A helical phenylalanine, with a tyrosine right after it, marks this site on the AP complex subunit sigma from Atherinomorphae. Nearby strands add greasy side chains and arginines. Every structure and binding outcome here is a computational prediction; none comes from an assay.

Target: MIKFVLMVNQQGQTRLSRYYESVELSRRAALEADAVRCCLSRKKDQCSFVEFKDFKLVYRQYAALIIVVGVSDGENELSIYELIHNFYSGSFR

Starting binder: NELSKEEMLELVEELHDGVVDYYEDLWENGDFDDEEEIEEYKEAVERADRFLAKVKKMKEEEN

Computed backbone of the complex, before any changes:
């Protein structure tokens, strides 16, 4: 299940946030801050999947934006990763 | 194991909306740093438009 989508610029500013399920306001601030910290500190050889409390984050860079998708356990994060990749590249396999 | 076509369309629609909303917000607020950044967002919107259209077409052809 997809919980939210965030778009963060490379300076660490959240430019857009969309929540599909109810997420408490206090958790939103932590999610956005942690997503920023994770994306800005990650090296290219690190996995694009991050566990965050009871969520997993799937993220990829999309032009000058970093797209972060929060998913629950039981969702196929690999399929979501592939979809974001295809969305970014404009190809679909 | 795979996303359903309906789940796929919903995610692609939300990604598309997010990219478009971000570009429109930058345009309205005048927050562009340079033209290269603007061009990257324009290309991203065009790519998102094409991908959304492709996914919708695939869903309609599934029957």
């Amino acid at each position: 299940m997809i919980k939210f989508v965030l778009m963060v610029n490379q300076q660490g500013q959240t430019r857009l946030s969309r929540y599909y399920e109810s997420v408490e306001l206090s958790r939103r601030a932590a999610l956005e801050a942690d997503a920023v910290r994770c994306c800005l500190s990650r090296k290219k050889d690190q996995c694009s999947f991050v566990e965050f409390k009871d969520f997993k984050l799937v993220y990829r860079q999309y032009a000058a934006l970093i797209i972060v998708v929060g998913v629950s356990d039981g969702e196929n994060e690999l399929s979501i990763y592939e979809l974001i990749h295809n969305f970014y590249s404009g190809s679909f396999r | 194991n795979e996303l359903s076509k309906e789940e796929m369309l919903e995610l692609v629609e939300e990604l598309h909306d997010g990219v478009v909303d971000y570009y429109e917000d930058l345009w309205e607020n005048g927050d562009f740093d340079d033209e290269e950044e603007i061009e990257e967002y324009k290309e991203a919107v065009e790519r998102a438009d094409r991908f959304l259209a492709k996914v919708k077409k695939m869903k309609e052809e599934e029957n």

The starting design, a 63-residue minibinder with two helices, has no reliable modelled pose. Each mutant is built on the running best and compared with it.

## Mutant 1

Q: Would I regret ordering F51W with K54F, binding-wise?

A: Probably; predicted binding gets worse. Both swaps add aromatic bulk to the binder's second helix. Neither design docks convincingly, so contacts offer no explanation. We keep the start.

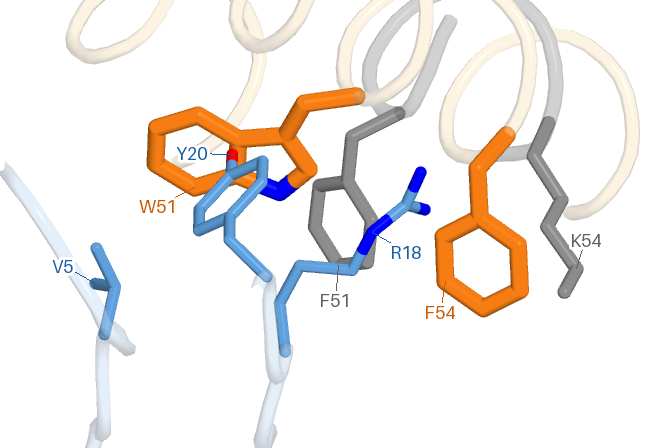
F51W and K54F near target V5, R18 and Y20, with the old binder laid onto the new pose, old side chains gray, new ones orange and target residues blue. These views use one predicted model apiece and draw its polar contacts as dashes; the text follows the consensus of the predictions, so the two can differ.

## Mutant 2

Q: Which way does predicted affinity move with V19L?

A: Upward. A credible pose appears, with L19 on the first helix resting against the target's M7 and F87. Leucine's extra reach plausibly lets it meet this greasy patch. This becomes the running best.

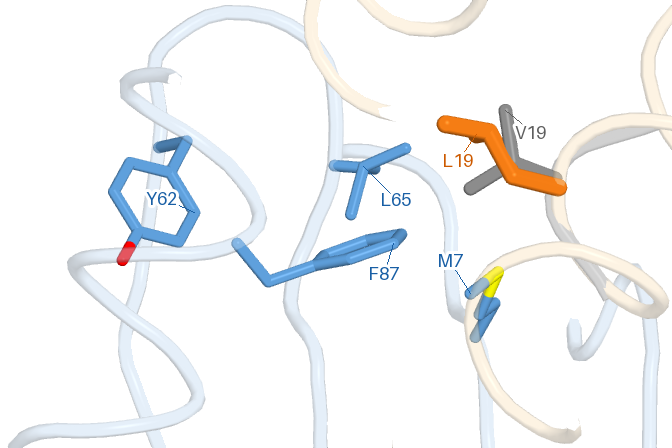
V19L beside target M7, Y62, L65 and F87.

## Mutant 3

Q: Is the Y22H, R47W mutant predicted to bind worse?

A: Yes, far worse, and the pose is no longer trustworthy. In the running best, Y22 on the first helix hydrogen-bonds to target R15, while R47 on the second bonds to the backbone of target Y88. Either swap could disrupt a polar anchor, so we cannot assign blame.

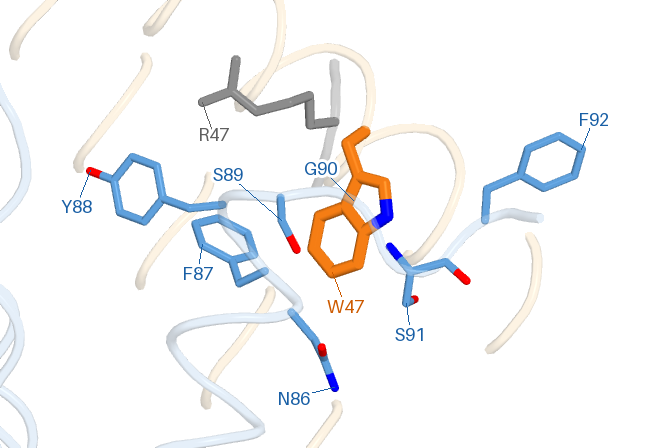
R47W beside target N86 through F92.

## Mutant 4

Q: Would ordering L3I, Y22D, F51L and K54A together be a mistake?

A: Probably; modelled binding weakens and docking becomes uncertain. Beforehand, L3 in the opening loop touches target S79 and I80, Y22 holds R15, F51 lies against L83, N86, F87 and F92, and K54 leans on F92. Shrinking several of these side chains may remove too much contact surface.

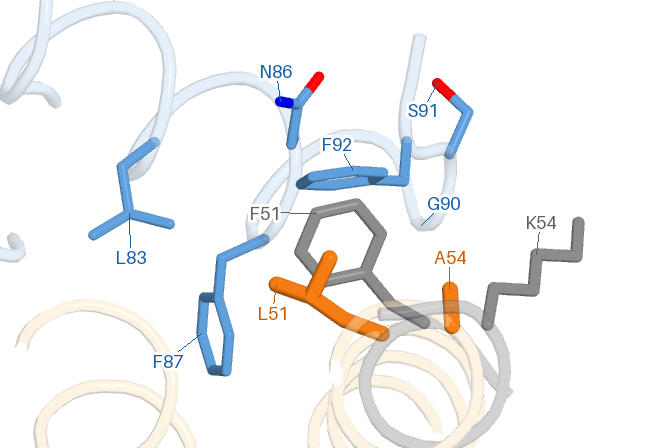
F51L and K54A beside target L83, N86, F87 and G90 through F92.

## Mutant 5

Q: Where does computed affinity go with L11I and E14A?

A: Up. On the first helix, I11 keeps leucine's contacts with target I2 and L83. A14 gives up a salt bridge with target R18 but nestles against V5 and R18, and the binder's V12 now reaches target F87. Perhaps the helix seats more closely, though neither swap is isolated. Both are carried forward.

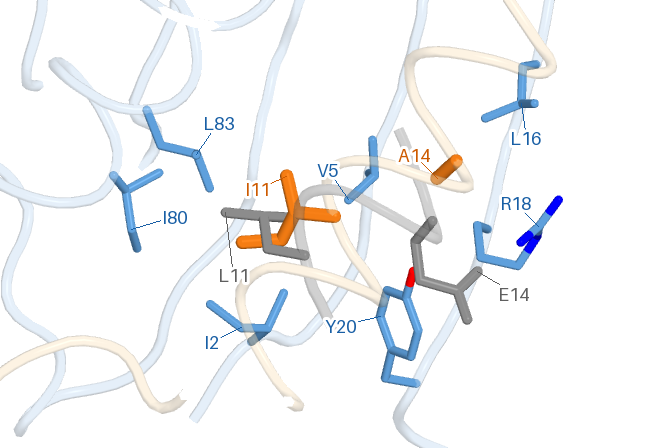
L11I and E14A among target I2, V5, L16, R18, Y20, I80 and L83.

## Mutant 6

Q: Should we expect E7V with R50Q to bind worse?

A: No, about equally. V7 on the first helix removes a negative charge near target E75 but only grazes that residue and I2. Position 50, on the second helix, makes no lasting contact either way. Relieving the repulsion brings no evident gain in this pair, and the running best stands.

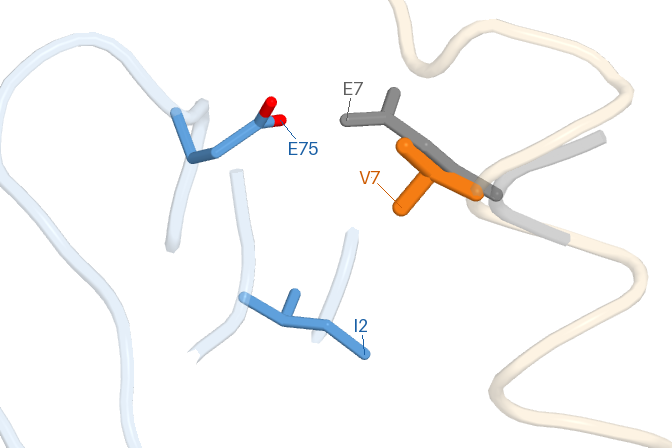
E7V near target I2 and E75.

## Mutant 7

Q: Is L15E with A44L an order I'd regret?

A: Probably; predicted binding gets far worse, with no dependable pose. L15 on the first helix normally sits among target M7, I67 and F87, where burying a charge should be costly. On the second helix, leucine may also crowd target Y88, which A44 touches.

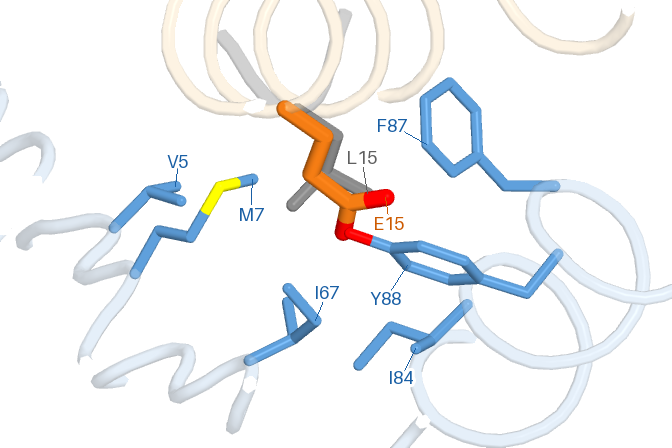
L15E among target V5, M7, I67, I84, F87 and Y88.

## Mutant 8

Q: What does L15W do to predicted affinity?

A: It lowers it. Tryptophan keeps leucine's partners and adds target V5, V69, L83 and I84, while the binder's L3 loses target S79 and L83. The large ring may shift the helix: touching more residues need not mean fitting better. L15 stays.

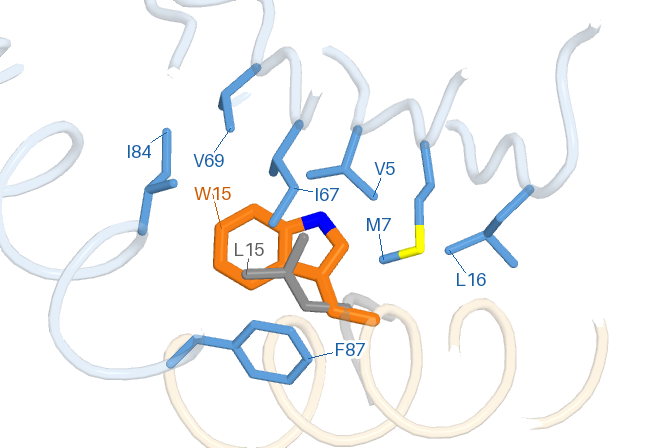
L15W among target V5, M7, L16, I67, V69, I84 and F87.

## Mutant 9

Q: Does the E10D, E37L mutant bind worse in the model?

A: No, better. D10 on the first helix keeps glutamate's packing and backbone hydrogen bond with target Y20. Position 37, on the second helix, goes from brushing target A64 to brushing A63. These contacts do not explain the gain, but both swaps join the running best.

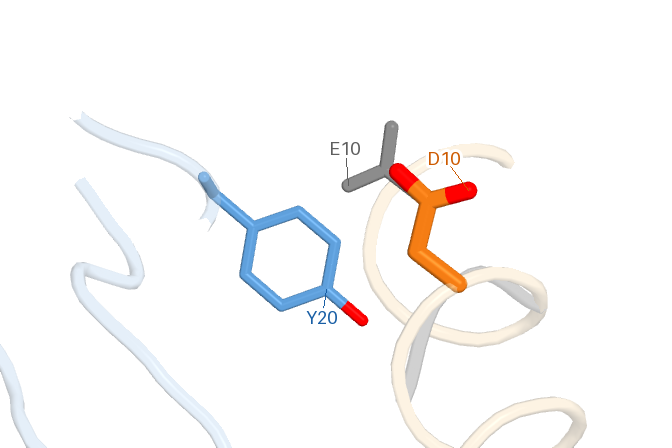
E10D beside target Y20.

## Mutant 10

Q: Would I be sorry to have ordered Y22D alone?

A: Probably; computed binding gets worse. Tyrosine lies against target R15 and L65. Aspartate forms a salt bridge with R15 and a hydrogen bond to N9 but leaves L65, and the binder's Y41 loses its hold on target Y62 and A63. Here the new bonds apparently fail to repay the lost packing.

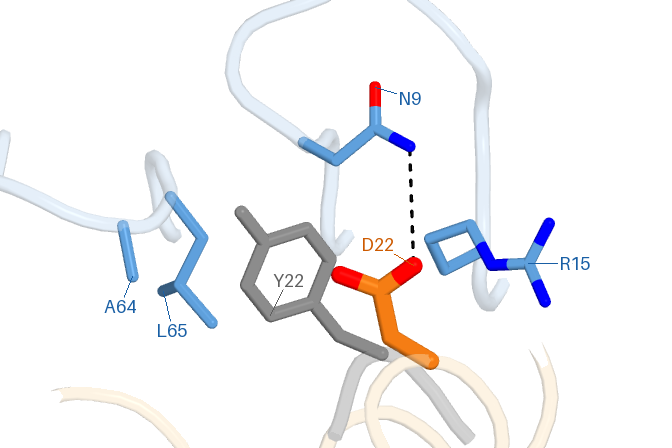
Y22D beside target N9, R15, A64 and L65.

## Mutant 11

Q: Which direction does modelled affinity take with L3I and Y22D?

A: Downward. D22 again trades target L65 for polar bonds to N9 and R15. I3 slips away from target S79 and I80, only skimming E75 and L83. Since Y22D alone also loses ground, we need not blame L3I.

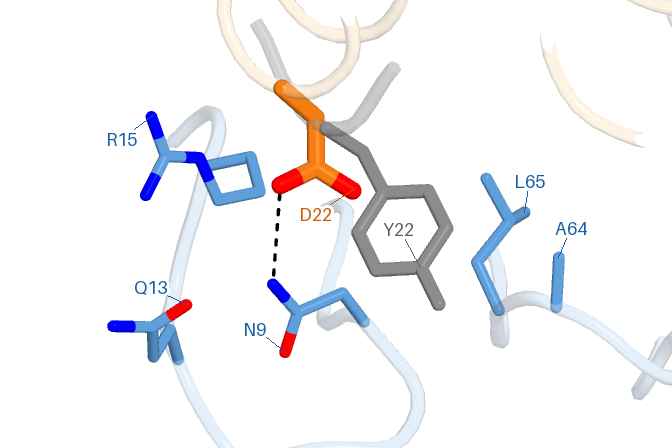
Y22D beside target N9, Q13, R15, A64 and L65.

## Mutant 12

Q: Is L15T with F51L expected to bind worse?

A: Yes, far worse, and no convincing pose remains. L15 ordinarily fills the space among target V5, M7, I67 and F87, and F51 covers L83, N86, F87 and F92. Shrinking both probably undermines the hydrophobic core around F87, though their shares are unknown.

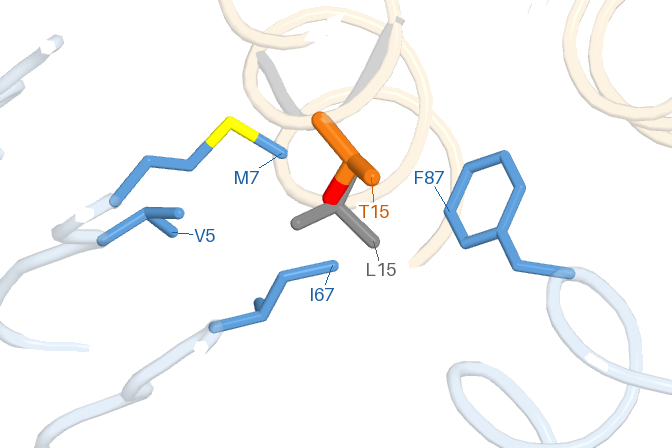
L15T among target V5, M7, I67 and F87.

## Mutant 13

Q: Would I regret an order for M8T with A44I?

A: Probably; predicted binding declines. T8 on the first helix still touches target L83, and I44 still touches Y88. However, the binder's E40 and Y41 lose hydrogen bonds to target Y88 and the Y62 backbone, respectively. Isoleucine may prop the second helix away, or threonine may replace methionine poorly.

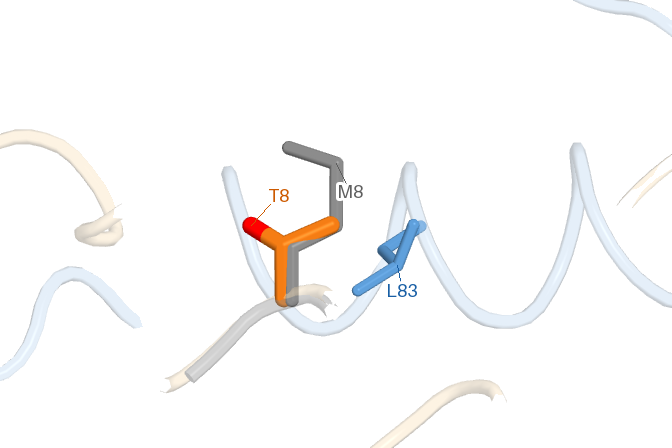
M8T beside target L83.

## Mutant 14

Q: Where does predicted affinity move with L3I alone?

A: Essentially nowhere. Isoleucine keeps target I80 and lets go of S79, suggesting that this loop position tolerates either shape. The running best retains L3.

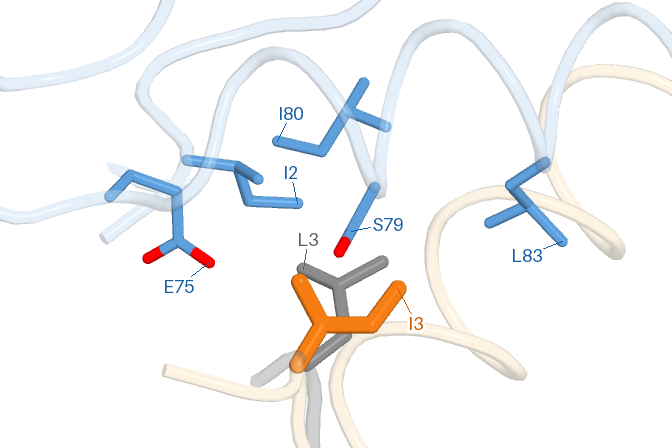
L3I near target I2, E75, S79, I80 and L83.

## Mutant 15

Q: Is F51Y predicted to bind worse?

A: No, about the same. Tyrosine covers target L83, N86, F87 and F92 just as phenylalanine does. The ring seems to do the work, with the hydroxyl adding little. We keep F51.

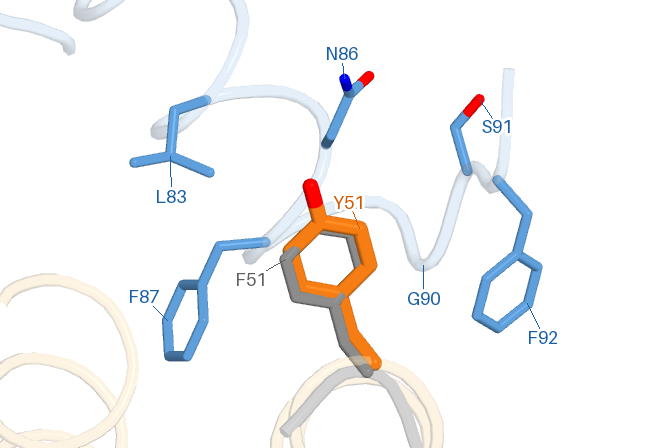
F51Y beside target L83, N86, F87 and G90 through F92.

## Mutant 16

Q: Would I regret ordering E7R, Y22D, D31L and R47N together?

A: No, predicted binding improves. R7 removes the like charge near target E75 and lies against Y20, while the binder's D10 gains a salt bridge with target R18. D22 bonds to target N9 and R15, and L31, in the connecting loop, brushes Q11. Where R47 hydrogen-bonds to the target backbone at Y88 and S89, the shorter N47 does so at N86, F87 and G90.

All four are carried forward, and none can claim the credit. Y22D loses on its own, so its companions may either outweigh it or make it useful.

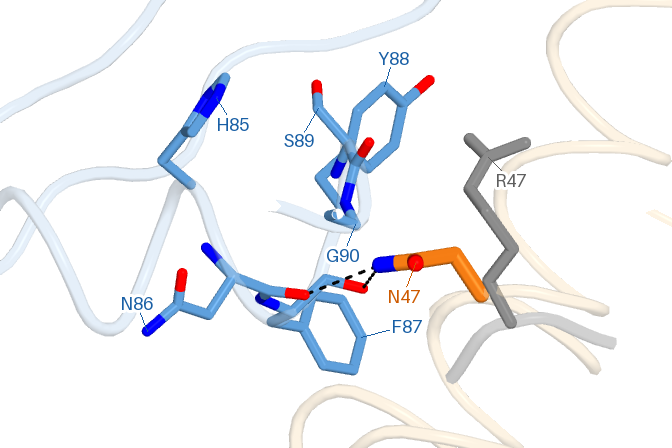
R47N beside target H85 through G90.

## Mutant 17

Q: Which way does computed affinity go with N1S and G18A?

A: Upward. The terminal S1, like asparagine, only skims target G74 and E75. On the first helix, G18 scarcely reaches target M7 and R15, whereas A18 settles against both and L16. A methyl group that fills a gap and favors a helix is the likelier cause, although it is not isolated. Both swaps are kept.

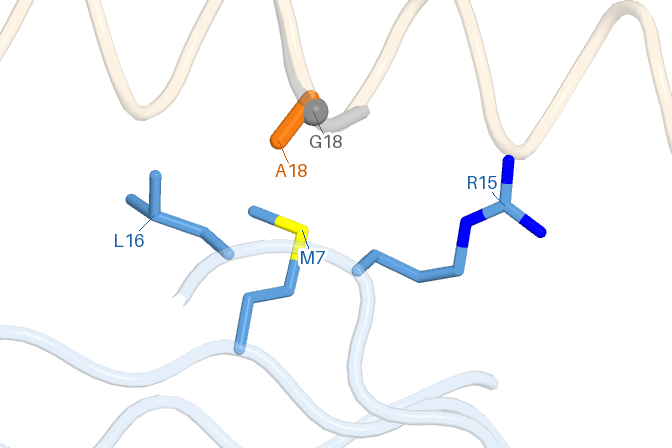
G18A beside target M7, R15 and L16.

## What the target wants

Mutant 17 is the best design overall, with a confidently modelled interface and far better predicted binding than the start.

Final binder: SELSKERMLDIVEALHDALVDDYEDLWENGLFDDEELIEEYKEAVENADRFLAKVKKMKEEEN

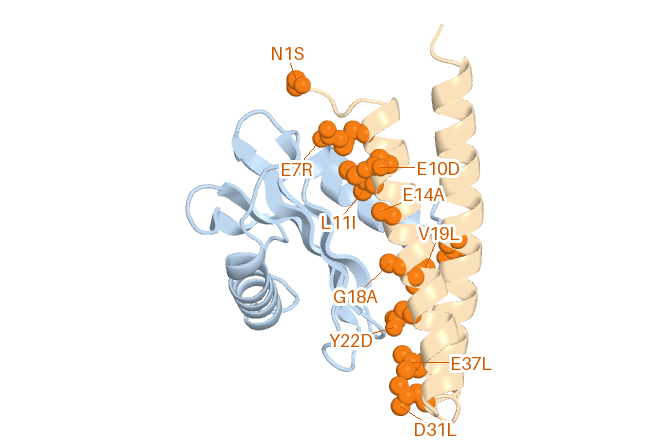
The whole final complex, with the target pale blue, the binder pale orange and side chains that differ from the start as orange spheres.

The predictions favor a hydrophobic core around target F87, built from the binder's L15, L19 and an aromatic ring at 51, either phenylalanine or tyrosine. Binder I11 extends it toward target I2 and V5, and M8 covers L83. Alanine suits the close approaches at binder positions 14, 18 and 44, although each is changed only alongside another swap.

Around the rim, the favored design pairs its D10 with target R18, and its D22 and D25 with target R15. Its E40 hydrogen-bonds to target Y88, and its N47 to the backbone at Y88 and S89.

The predictions argue against tryptophan at binder position 15 and against Y22D by itself. From combined swaps, they also suggest avoiding a charged or small polar residue at 15, leucine at 51, and added bulk at 44 or 47.